Interviewer: The target is a RelE/StbE family mRNA interferase toxin from a type II toxin-antitoxin system of Pseudomonadota. Its sequence is: MQEIRYTSRFKLSAGTIWSFAKKIDKLLMDAVSLLAVDEALPRSYFDHELTGEWKDFRDCHLRPDLILIYRKPDDNRLELVRLGSHSEIGF

The starting design is a 90-residue minibinder: MLSRDEILEKLLELSRKLQKFFSGEKGKAFNEAIKKFRKNPDGLDDVRFQGRKMFLDLKVEVTKETNPEKKEKLEKKHKELMKLFYEVLQ

A model of the two together, with the target as the first chain:
């Protein structure tokens, strides 16, 4: 089982979004619980690697304009890096 | 809108119920955040964050459960206890 880690940037973005949205909690928990047990995400998530300065990070879509950026630094850790819309993340 | 004392009462109730169904290890940071909030009301945002983190960790444990009957039981309890937590978030 992978240990879930949270970055300072994730905590900040999640705090803004989580204040009002139990639907977002459900979407996040569904995706992260699969990632933490090394299950493939359903194709509807559009899970993919990022490039350039984001090398080794991945992007998946919890819904059309809600993005989770994460990475697995090693076999034992899942790191949640950012949560937000394309514009909030700067994509 | 809940008062500070009502929020604290609900958090302590939630903590007790969580210990019945899940190991105390996963709730340790949440319980520490509650203790800090008890002493300083500025700590509520950390309680909210640690609670969400805890419920995510518990969801992972439910996802890992292989016994279908036990998994369904844990899933129902996870959902029930999250409802109590959301009362605090308002």
């Amino acid at each position: 089982m992978q240990e879930i880690r949270y970055t300072s940037r994730f905590k900040l973005s999640a705090g803004t979004i989580w204040s009002f949205a139990k639907k977002i909690d459900k979407l996040l928990m569904d995706a992260v619980s699969l990632l933490a047990v090394d299950e493939a995400l359903p194709r509807s998530y559009f899970d993919h690697e990022l490039t350039g300065e984001w090398k080794d990070f991945r992007d998946c879509h919890l819904r059309p304009d809600l993005i989770l950026i994460y990475r697995k630094p090693d076999d034992n850790r899942l790191e949640l890096v950012r949560l937000g819309s394309h514009s909030e993340i700067g994509f | 809108m809940l008062s500070r004392d009502e929020i604290l009462e609900k958090l302590l109730e939630l903590s007790r119920k969580l210990q019945k169904f899940f190991s105390g290890e996963k709730g340790k940071a949440f319980n520490e955040a509650i203790k800090k909030f008890r002493k300083n009301p500025d700590g509520l945002d950390d309680v909210r964050f640690q609670g969400r983190k805890m419920f995510l960790d518990l969801k992972v444990e439910v996802t890992k459960e292989t016994n279908p009957e036990k998994k369904e039981k844990l899933e129902k309890k996870h959902k029930e206890l999250m409802k109590l937590f959301y009362e605090v978030l308002q």

How does it sit?

Designer: Its third helix makes most of the contacts. Binder Leu56 lies against a hydrophobic patch formed by target Ile4, Tyr6, Met29 and Val32, while binder Arg52 forms a salt bridge with target Asp25. From the fourth helix, Met82 meets target Met29 and Tyr86 hydrogen-bonds to target Asp25. These structures, like every effect on binding here, are computed rather than measured.

Interviewer: Rate lysine in place of Phe55, a third-helix residue that grazes target Met29.

Designer: Harmful, most likely. The variant has no reliable predicted placement on the target, perhaps because a charge sits poorly beside the nonpolar methionine. The starting design remains the current lead.

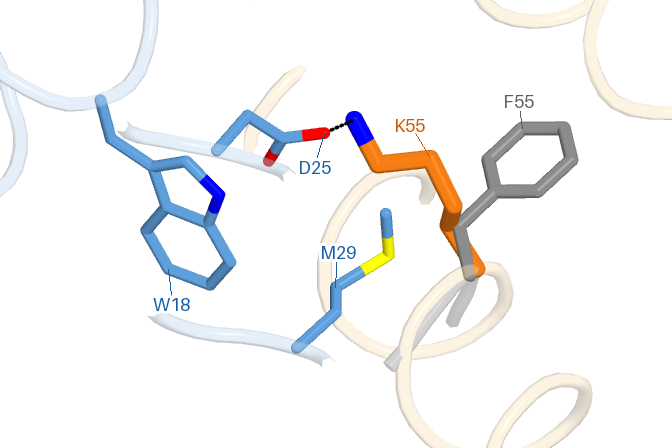
Lysine in place of Phe55 near target Trp18, Asp25 and Met29, with the old side chain gray, the new one orange and target residues blue. Dashes in these pictures mark polar contacts in a single prediction; the text follows the consensus of the predictions, so the two can differ.

Interviewer: On that helix, Asp46 has no consistent contact, and Phe49 rests on target Lys11 and Trp18. Is glutamate in place of Asp46, with valine in place of Phe49, harmful or helpful?

Designer: Very harmful, apparently: no convincing complex is predicted. Valine probably cannot cover the surface the ring did, though the glutamate may share the blame.

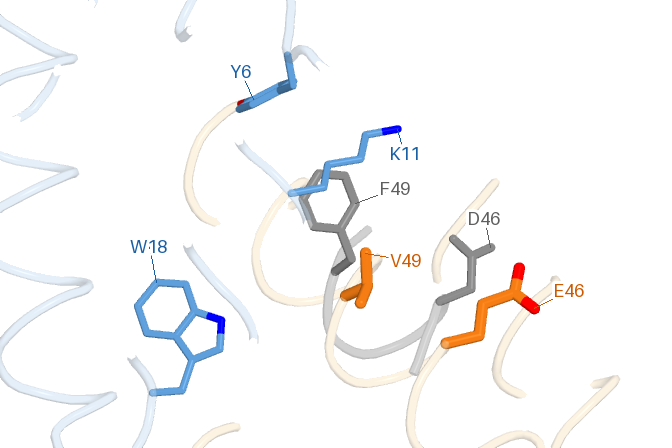
Valine in place of Phe49 and glutamate in place of Asp46, with target Tyr6, Lys11 and Trp18.

Interviewer: Third-helix Asp57 brushes target Ile4 and Tyr6. Is glutamate in its place neutral for binding?

Designer: Yes, neutral in the prediction, and it isn't kept. Glutamate brushes only target Tyr6, and binder Leu56 loses target Ile4. Retaining the charge at a marginal position seems to disturb little.

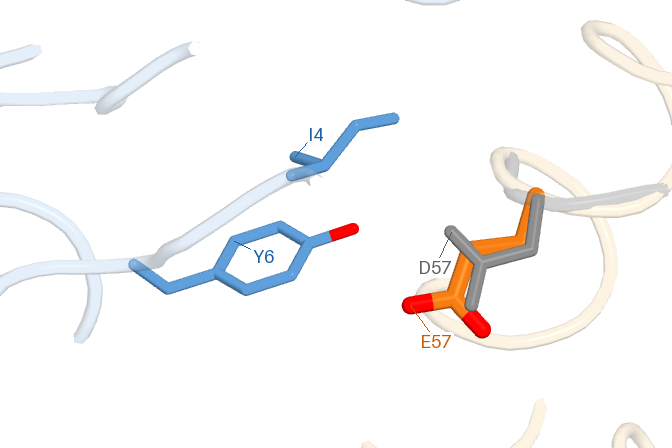
Glutamate in place of Asp57, with target Ile4 and Tyr6.

Interviewer: Besides its salt bridge, binder Arg52 lies against target Trp18 and hydrogen-bonds to its backbone. Fourth-helix Lys79 has no regular partner. Rate lysine in place of Arg52 with glutamate in place of Lys79.

Designer: Beneficial, by prediction, and this becomes the current lead. Lys52 keeps the bridge to target Asp25 but loses Trp18 in this model, while Glu79 skims target Lys26. Binder Arg48 and Tyr86 both gain target Phe20. That added packing may explain the gain, but neither substitution can be credited alone.

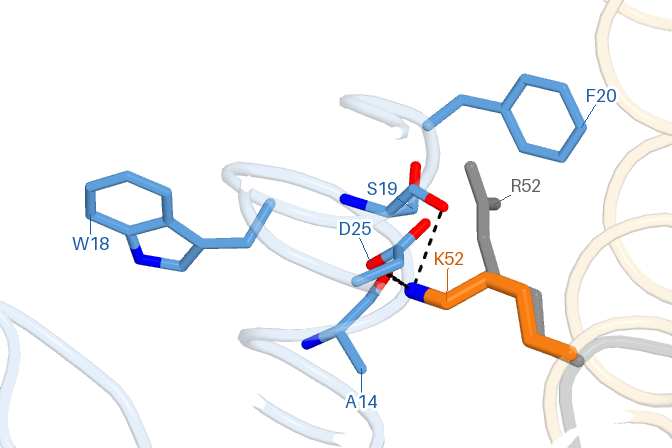
Lysine in place of Arg52, with target Ala14, Trp18, Ser19, Phe20 and Asp25.

Interviewer: Third-helix Lys64 leans on target Val37. Is phenylalanine in its place harmful or helpful?

Designer: Very harmful, the prediction suggests, with no dependable binding arrangement. A ring beside valine sounds reasonable, but this spot may need lysine's flexibility or charge.

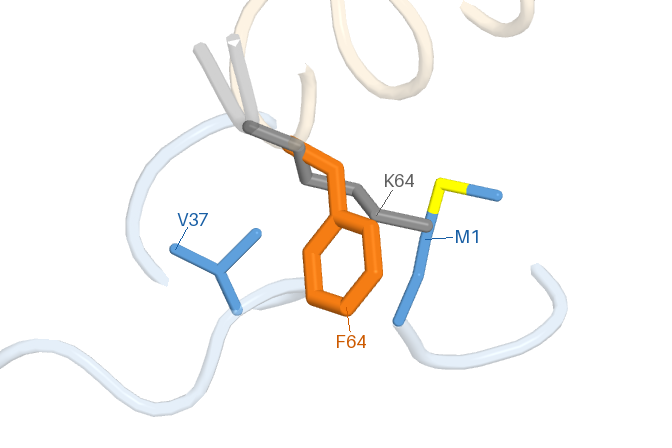
Phenylalanine in place of Lys64, with target Met1 and Val37.

Interviewer: On the third helix, Lys53 contacts target Tyr6 and Leu56 covers the hydrophobic patch. Is valine in place of Lys53, with tryptophan in place of Leu56, neutral?

Designer: No, it's predicted to be severely detrimental. The binder finds no clear seat. Tryptophan may overfill the patch, while valine has less reach than lysine and suits helices less well. Either could be responsible.

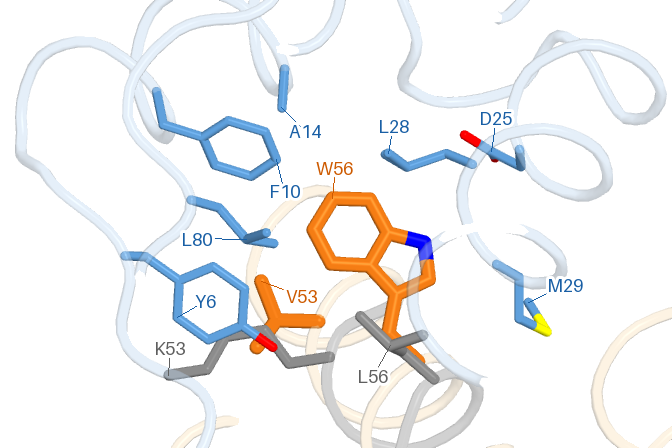
Tryptophan in place of Leu56 and valine in place of Lys53, with target Tyr6, Phe10, Ala14, Asp25, Leu28, Met29 and Leu80.

Interviewer: Rate histidine in place of Arg48, which now reaches from the third helix to target Phe20.

Designer: Harmful, most likely. In the model, both His48 and binder Tyr86 miss target Phe20, and binder Phe55 and Lys59 lose target Met29 and Ser33, respectively. Histidine may be too short to stand in for arginine.

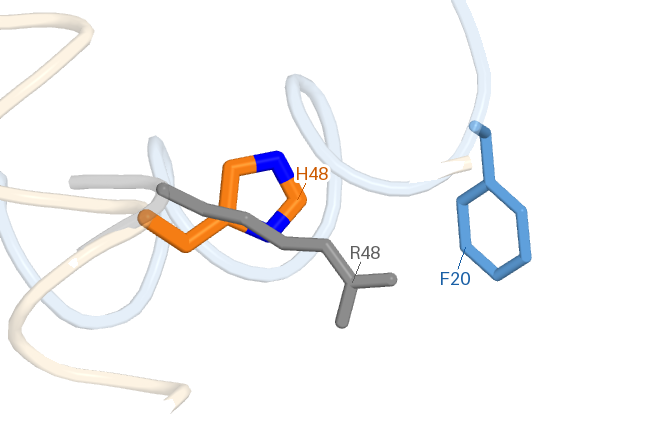
Histidine in place of Arg48, with target Phe20.

Interviewer: In the current lead's third helix, Phe49 touches target Lys11, and Val60 touches target Ser33 and Ala36. Is glutamine in place of Phe49, with threonine in place of Val60, harmful or helpful?

Designer: Very harmful, apparently, leaving no trustworthy predicted complex. Both make a nonpolar contact more polar, which probably makes burial costlier. Their effects can't be separated.

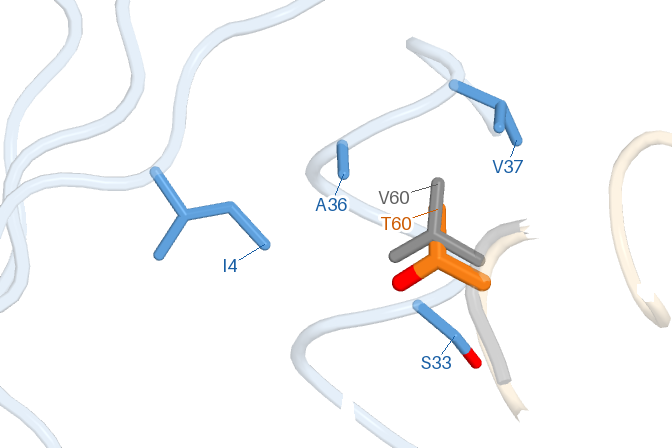
Threonine in place of Val60, overlaid on the earlier design's pose, with target Ile4, Ser33, Ala36 and Val37.

Interviewer: Third-helix Thr63 sits against target Ser33 and Val37. Is valine in its place neutral?

Designer: No, it's beneficial in the prediction, and it joins the current lead. Val63 contacts target Val37, while binder Phe49, Lys59 and Val60 gain target Tyr6, Met29 and Met1, respectively. Trading a hydroxyl for a methyl preserves the shape and plausibly suits the nonpolar neighbor.

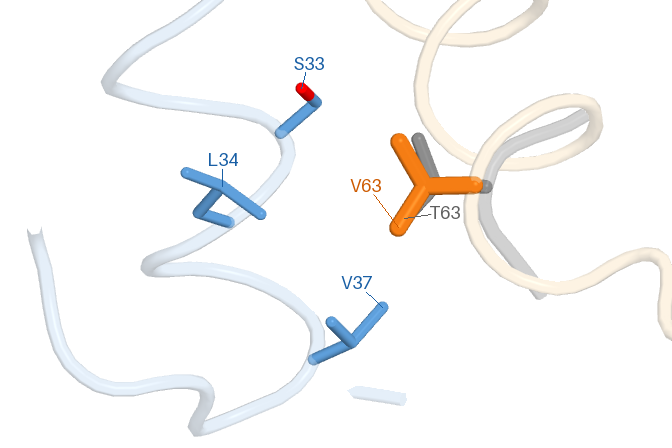
Valine in place of Thr63, with target Ser33, Leu34 and Val37.

Interviewer: Binder Ser3, in a loop, has no consistent contact. Binder Tyr86 touches target Phe20 and Lys22 and bonds to Asp25. Rate threonine in place of Ser3 with histidine in place of Tyr86.

Designer: Harmful, by prediction. Thr3 gains no partner. His86 keeps target Lys22 and the hydrogen bond but loses Phe20, although binder Met82 picks up target Asp25. The smaller ring is the likelier cause.

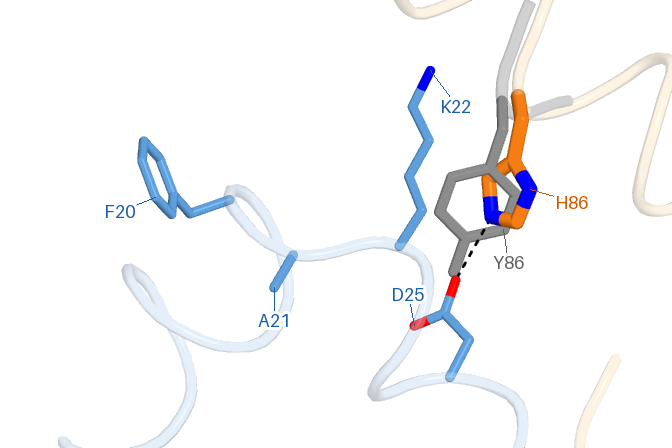
Histidine in place of Tyr86, with target Phe20, Ala21, Lys22 and Asp25.

Interviewer: Binder Arg48 and fourth-helix Leu89 both touch target Phe20. Is leucine in place of Arg48, with tyrosine in place of Leu89, harmful or helpful?

Designer: Harmful, the prediction suggests. Tyr89 holds on to target Phe20, but Leu48 does not. As with histidine there, lost reach may matter, though the tyrosine could contribute.

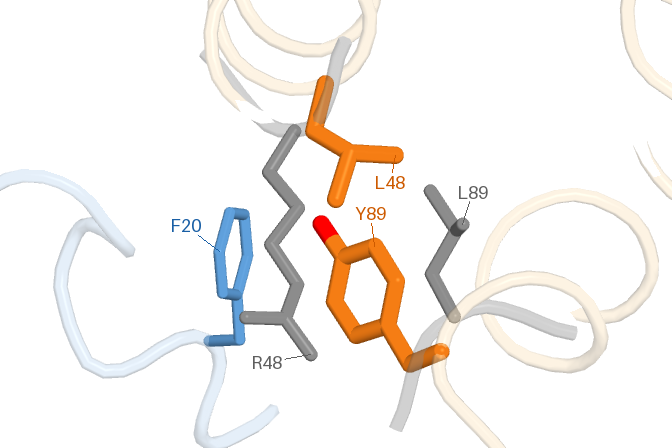
Tyrosine in place of Leu89 and leucine in place of Arg48, with target Phe20.

Interviewer: Binder Phe55 now rests on target Met29, and fourth-helix Lys83 grazes target Lys22. Is leucine in place of Phe55, with aspartate in place of Lys83, neutral?

Designer: No, it's expected to be beneficial, and both enter the current lead. Leu55 retains the methionine contact, and Asp83 forms a salt bridge with target Lys22. Turning repulsion into attraction is an appealing explanation, but leucine may also fit better.

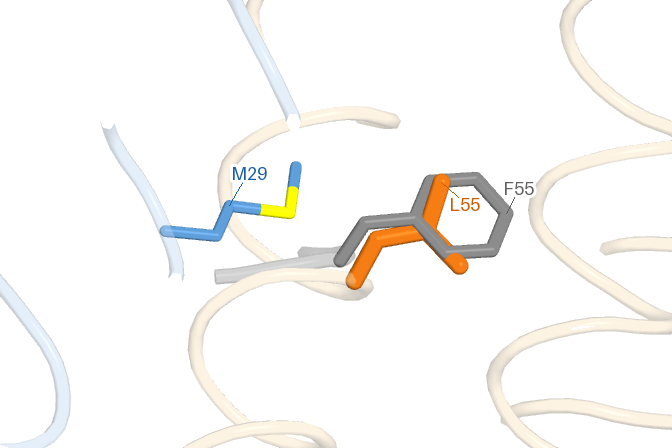
Leucine in place of Phe55, with target Met29.

Interviewer: Rate isoleucine in place of Gly24, a binder loop residue without a target partner, together with histidine in place of Tyr86, which still touches target Phe20, Lys22 and Asp25.

Designer: Harmful, most likely. Ile24 makes no lasting contact in the model, and His86 again keeps its hydrogen bond while losing target Phe20. The repeat strengthens the case against histidine without isolating it.

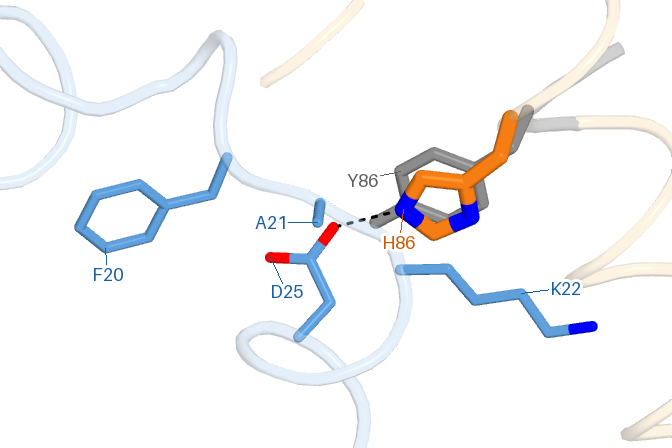
Histidine in place of Tyr86, beside target Phe20, Ala21, Lys22 and Asp25.

Interviewer: Binder Leu55 and Met82 both press against target Met29. Is methionine in place of Leu55, with glutamine in place of Met82, harmful or helpful?

Designer: Very harmful, according to the prediction. Both now only skim target Met29, with Gln82 also grazing Asp25. Binder His78 gains contact with that methionine, but seemingly cannot replace the hydrophobic cover from two helices.

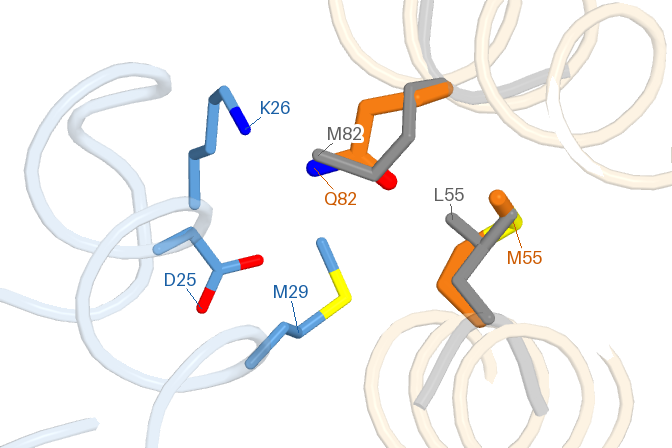
Glutamine in place of Met82 and methionine in place of Leu55, with target Asp25, Lys26 and Met29.

Interviewer: Fourth-helix Leu84 makes no regular target contact. Is phenylalanine in its place neutral?

Designer: Yes, neutral as modelled, and it isn't carried forward. The ring finds no partner either, presumably because it lies outside the interface.

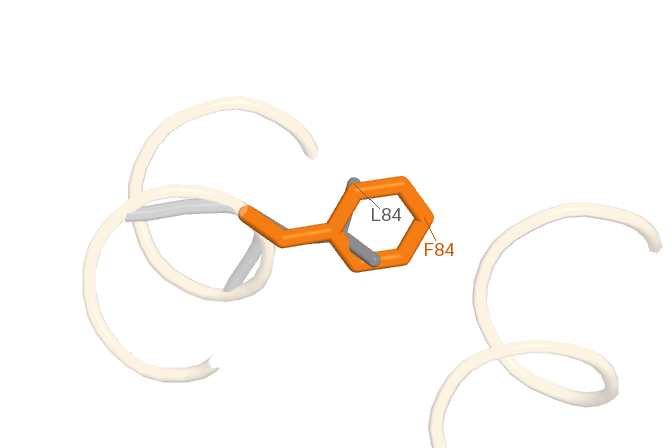
Phenylalanine in place of Leu84, with no target residue close enough to draw.

Interviewer: Rate methionine in place of Glu61, a third-helix residue with no stable contact, plus phenylalanine in place of Tyr86, the partner of target Phe20, Lys22 and Asp25.

Designer: Harmful, by prediction. Met61 stays unengaged. Phe86 still touches target Lys22 and Asp25, but loses Phe20 and has no hydroxyl for the hydrogen bond. Those losses probably matter, though the methionine isn't ruled out.

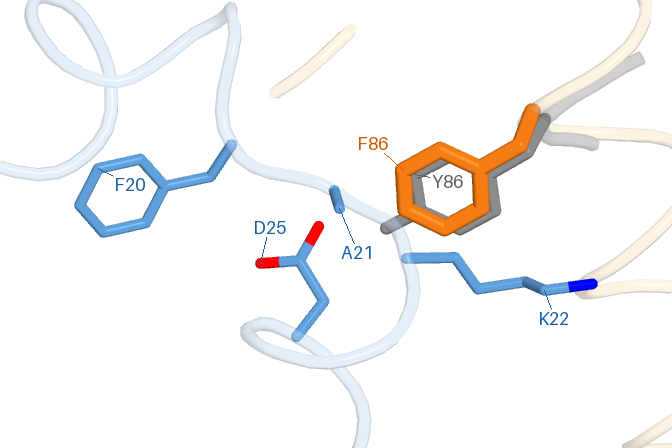
Phenylalanine in place of Tyr86, with target Phe20, Ala21, Lys22 and Asp25.

Interviewer: Binder Leu56 nestles among target Ile4, Met29 and Val32. Is lysine in its place harmful or helpful?

Designer: Very harmful, apparently: no credible bound arrangement is predicted. This substitution stands alone, and the likely cost is burying a charge in the hydrophobic patch.

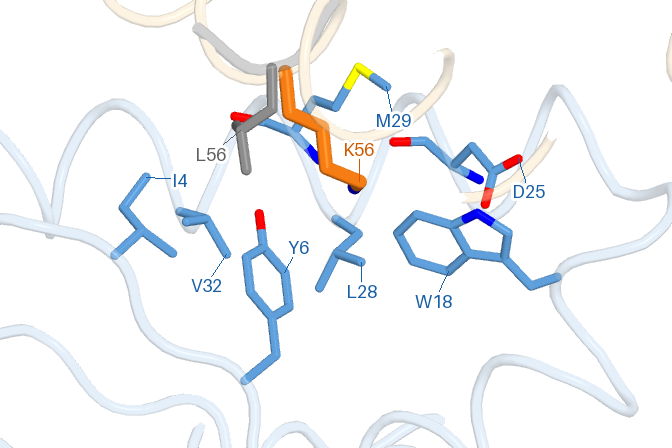
Lysine in place of Leu56, overlaid on the earlier design's pose, with target Ile4, Tyr6, Trp18, Asp25, Leu28, Met29 and Val32.

Interviewer: Fourth-helix His78 just reaches target Met29. Is tryptophan in its place neutral?

Designer: Yes, neutral in the prediction, so the current lead stands. Trp78 lies against target Lys26 and Met29, and the contacts don't explain why that brings no gain.

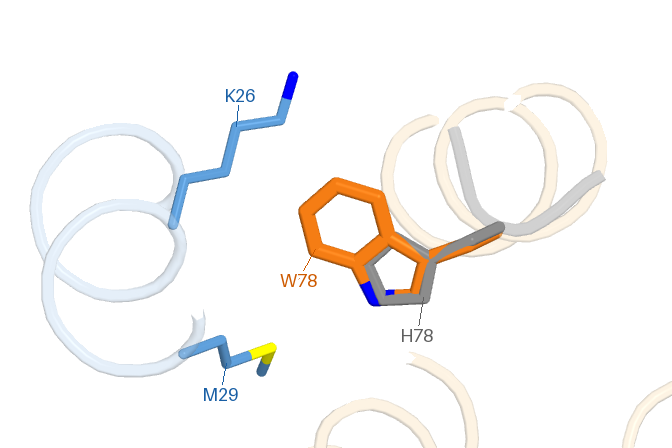
Tryptophan in place of His78, with target Lys26 and Met29.

Interviewer: Which design comes out best overall?

Designer: The one with lysine in place of Arg52, leucine in place of Phe55, valine in place of Thr63, glutamate in place of Lys79 and aspartate in place of Lys83. It is predicted to be far better than the start, with a confidently modelled interface: MLSRDEILEKLLELSRKLQKFFSGEKGKAFNEAIKKFRKNPDGLDDVRFQGKKMLLDLKVEVVKETNPEKKEKLEKKHEELMDLFYEVLQ

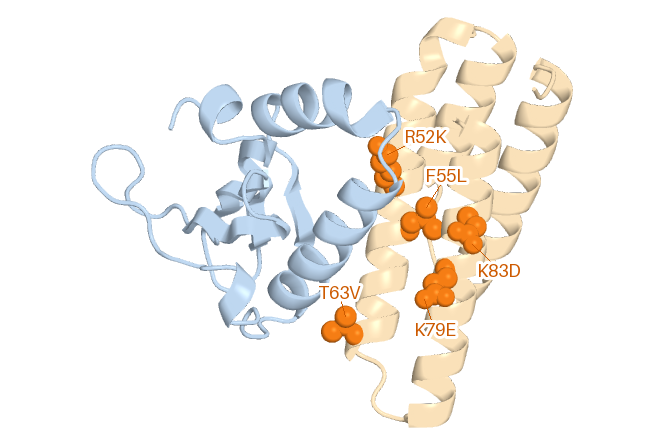
The whole final complex, with the target pale blue, the binder pale orange and side chains that differ from the start as orange spheres.

Interviewer: What does this target want from a binder?

Designer: The predictions favor a nonpolar center, with binder Leu56 on target Ile4, Met29 and Val32, and binder Leu55 and Met82 also covering Met29. On one side, they favor binder Phe49's ring against target Tyr6, Lys11 and Trp18. On the other, they favor binder valines at 60 and 63 near target Ser33, and binder Lys64 beside target Val37.

Around that center, the preferred design matches charges: binder Lys52, Lys59 and Asp83 pair with target Asp25, Asp30 and Lys22, respectively, and Lys52 also reaches target Trp18 in the final model. Tyrosine appears to suit binder position 86 by combining a hydrogen bond to target Asp25 with contact on Phe20, and arginine at 48 fares better than the shorter replacements.

The predictions argue against lysine at binder position 55 or 56 and phenylalanine at 64. Less certainly, since these come from paired substitutions, they also discourage a bulky ring at 56, losing the ring at 49, and polar side chains at 60 or 82.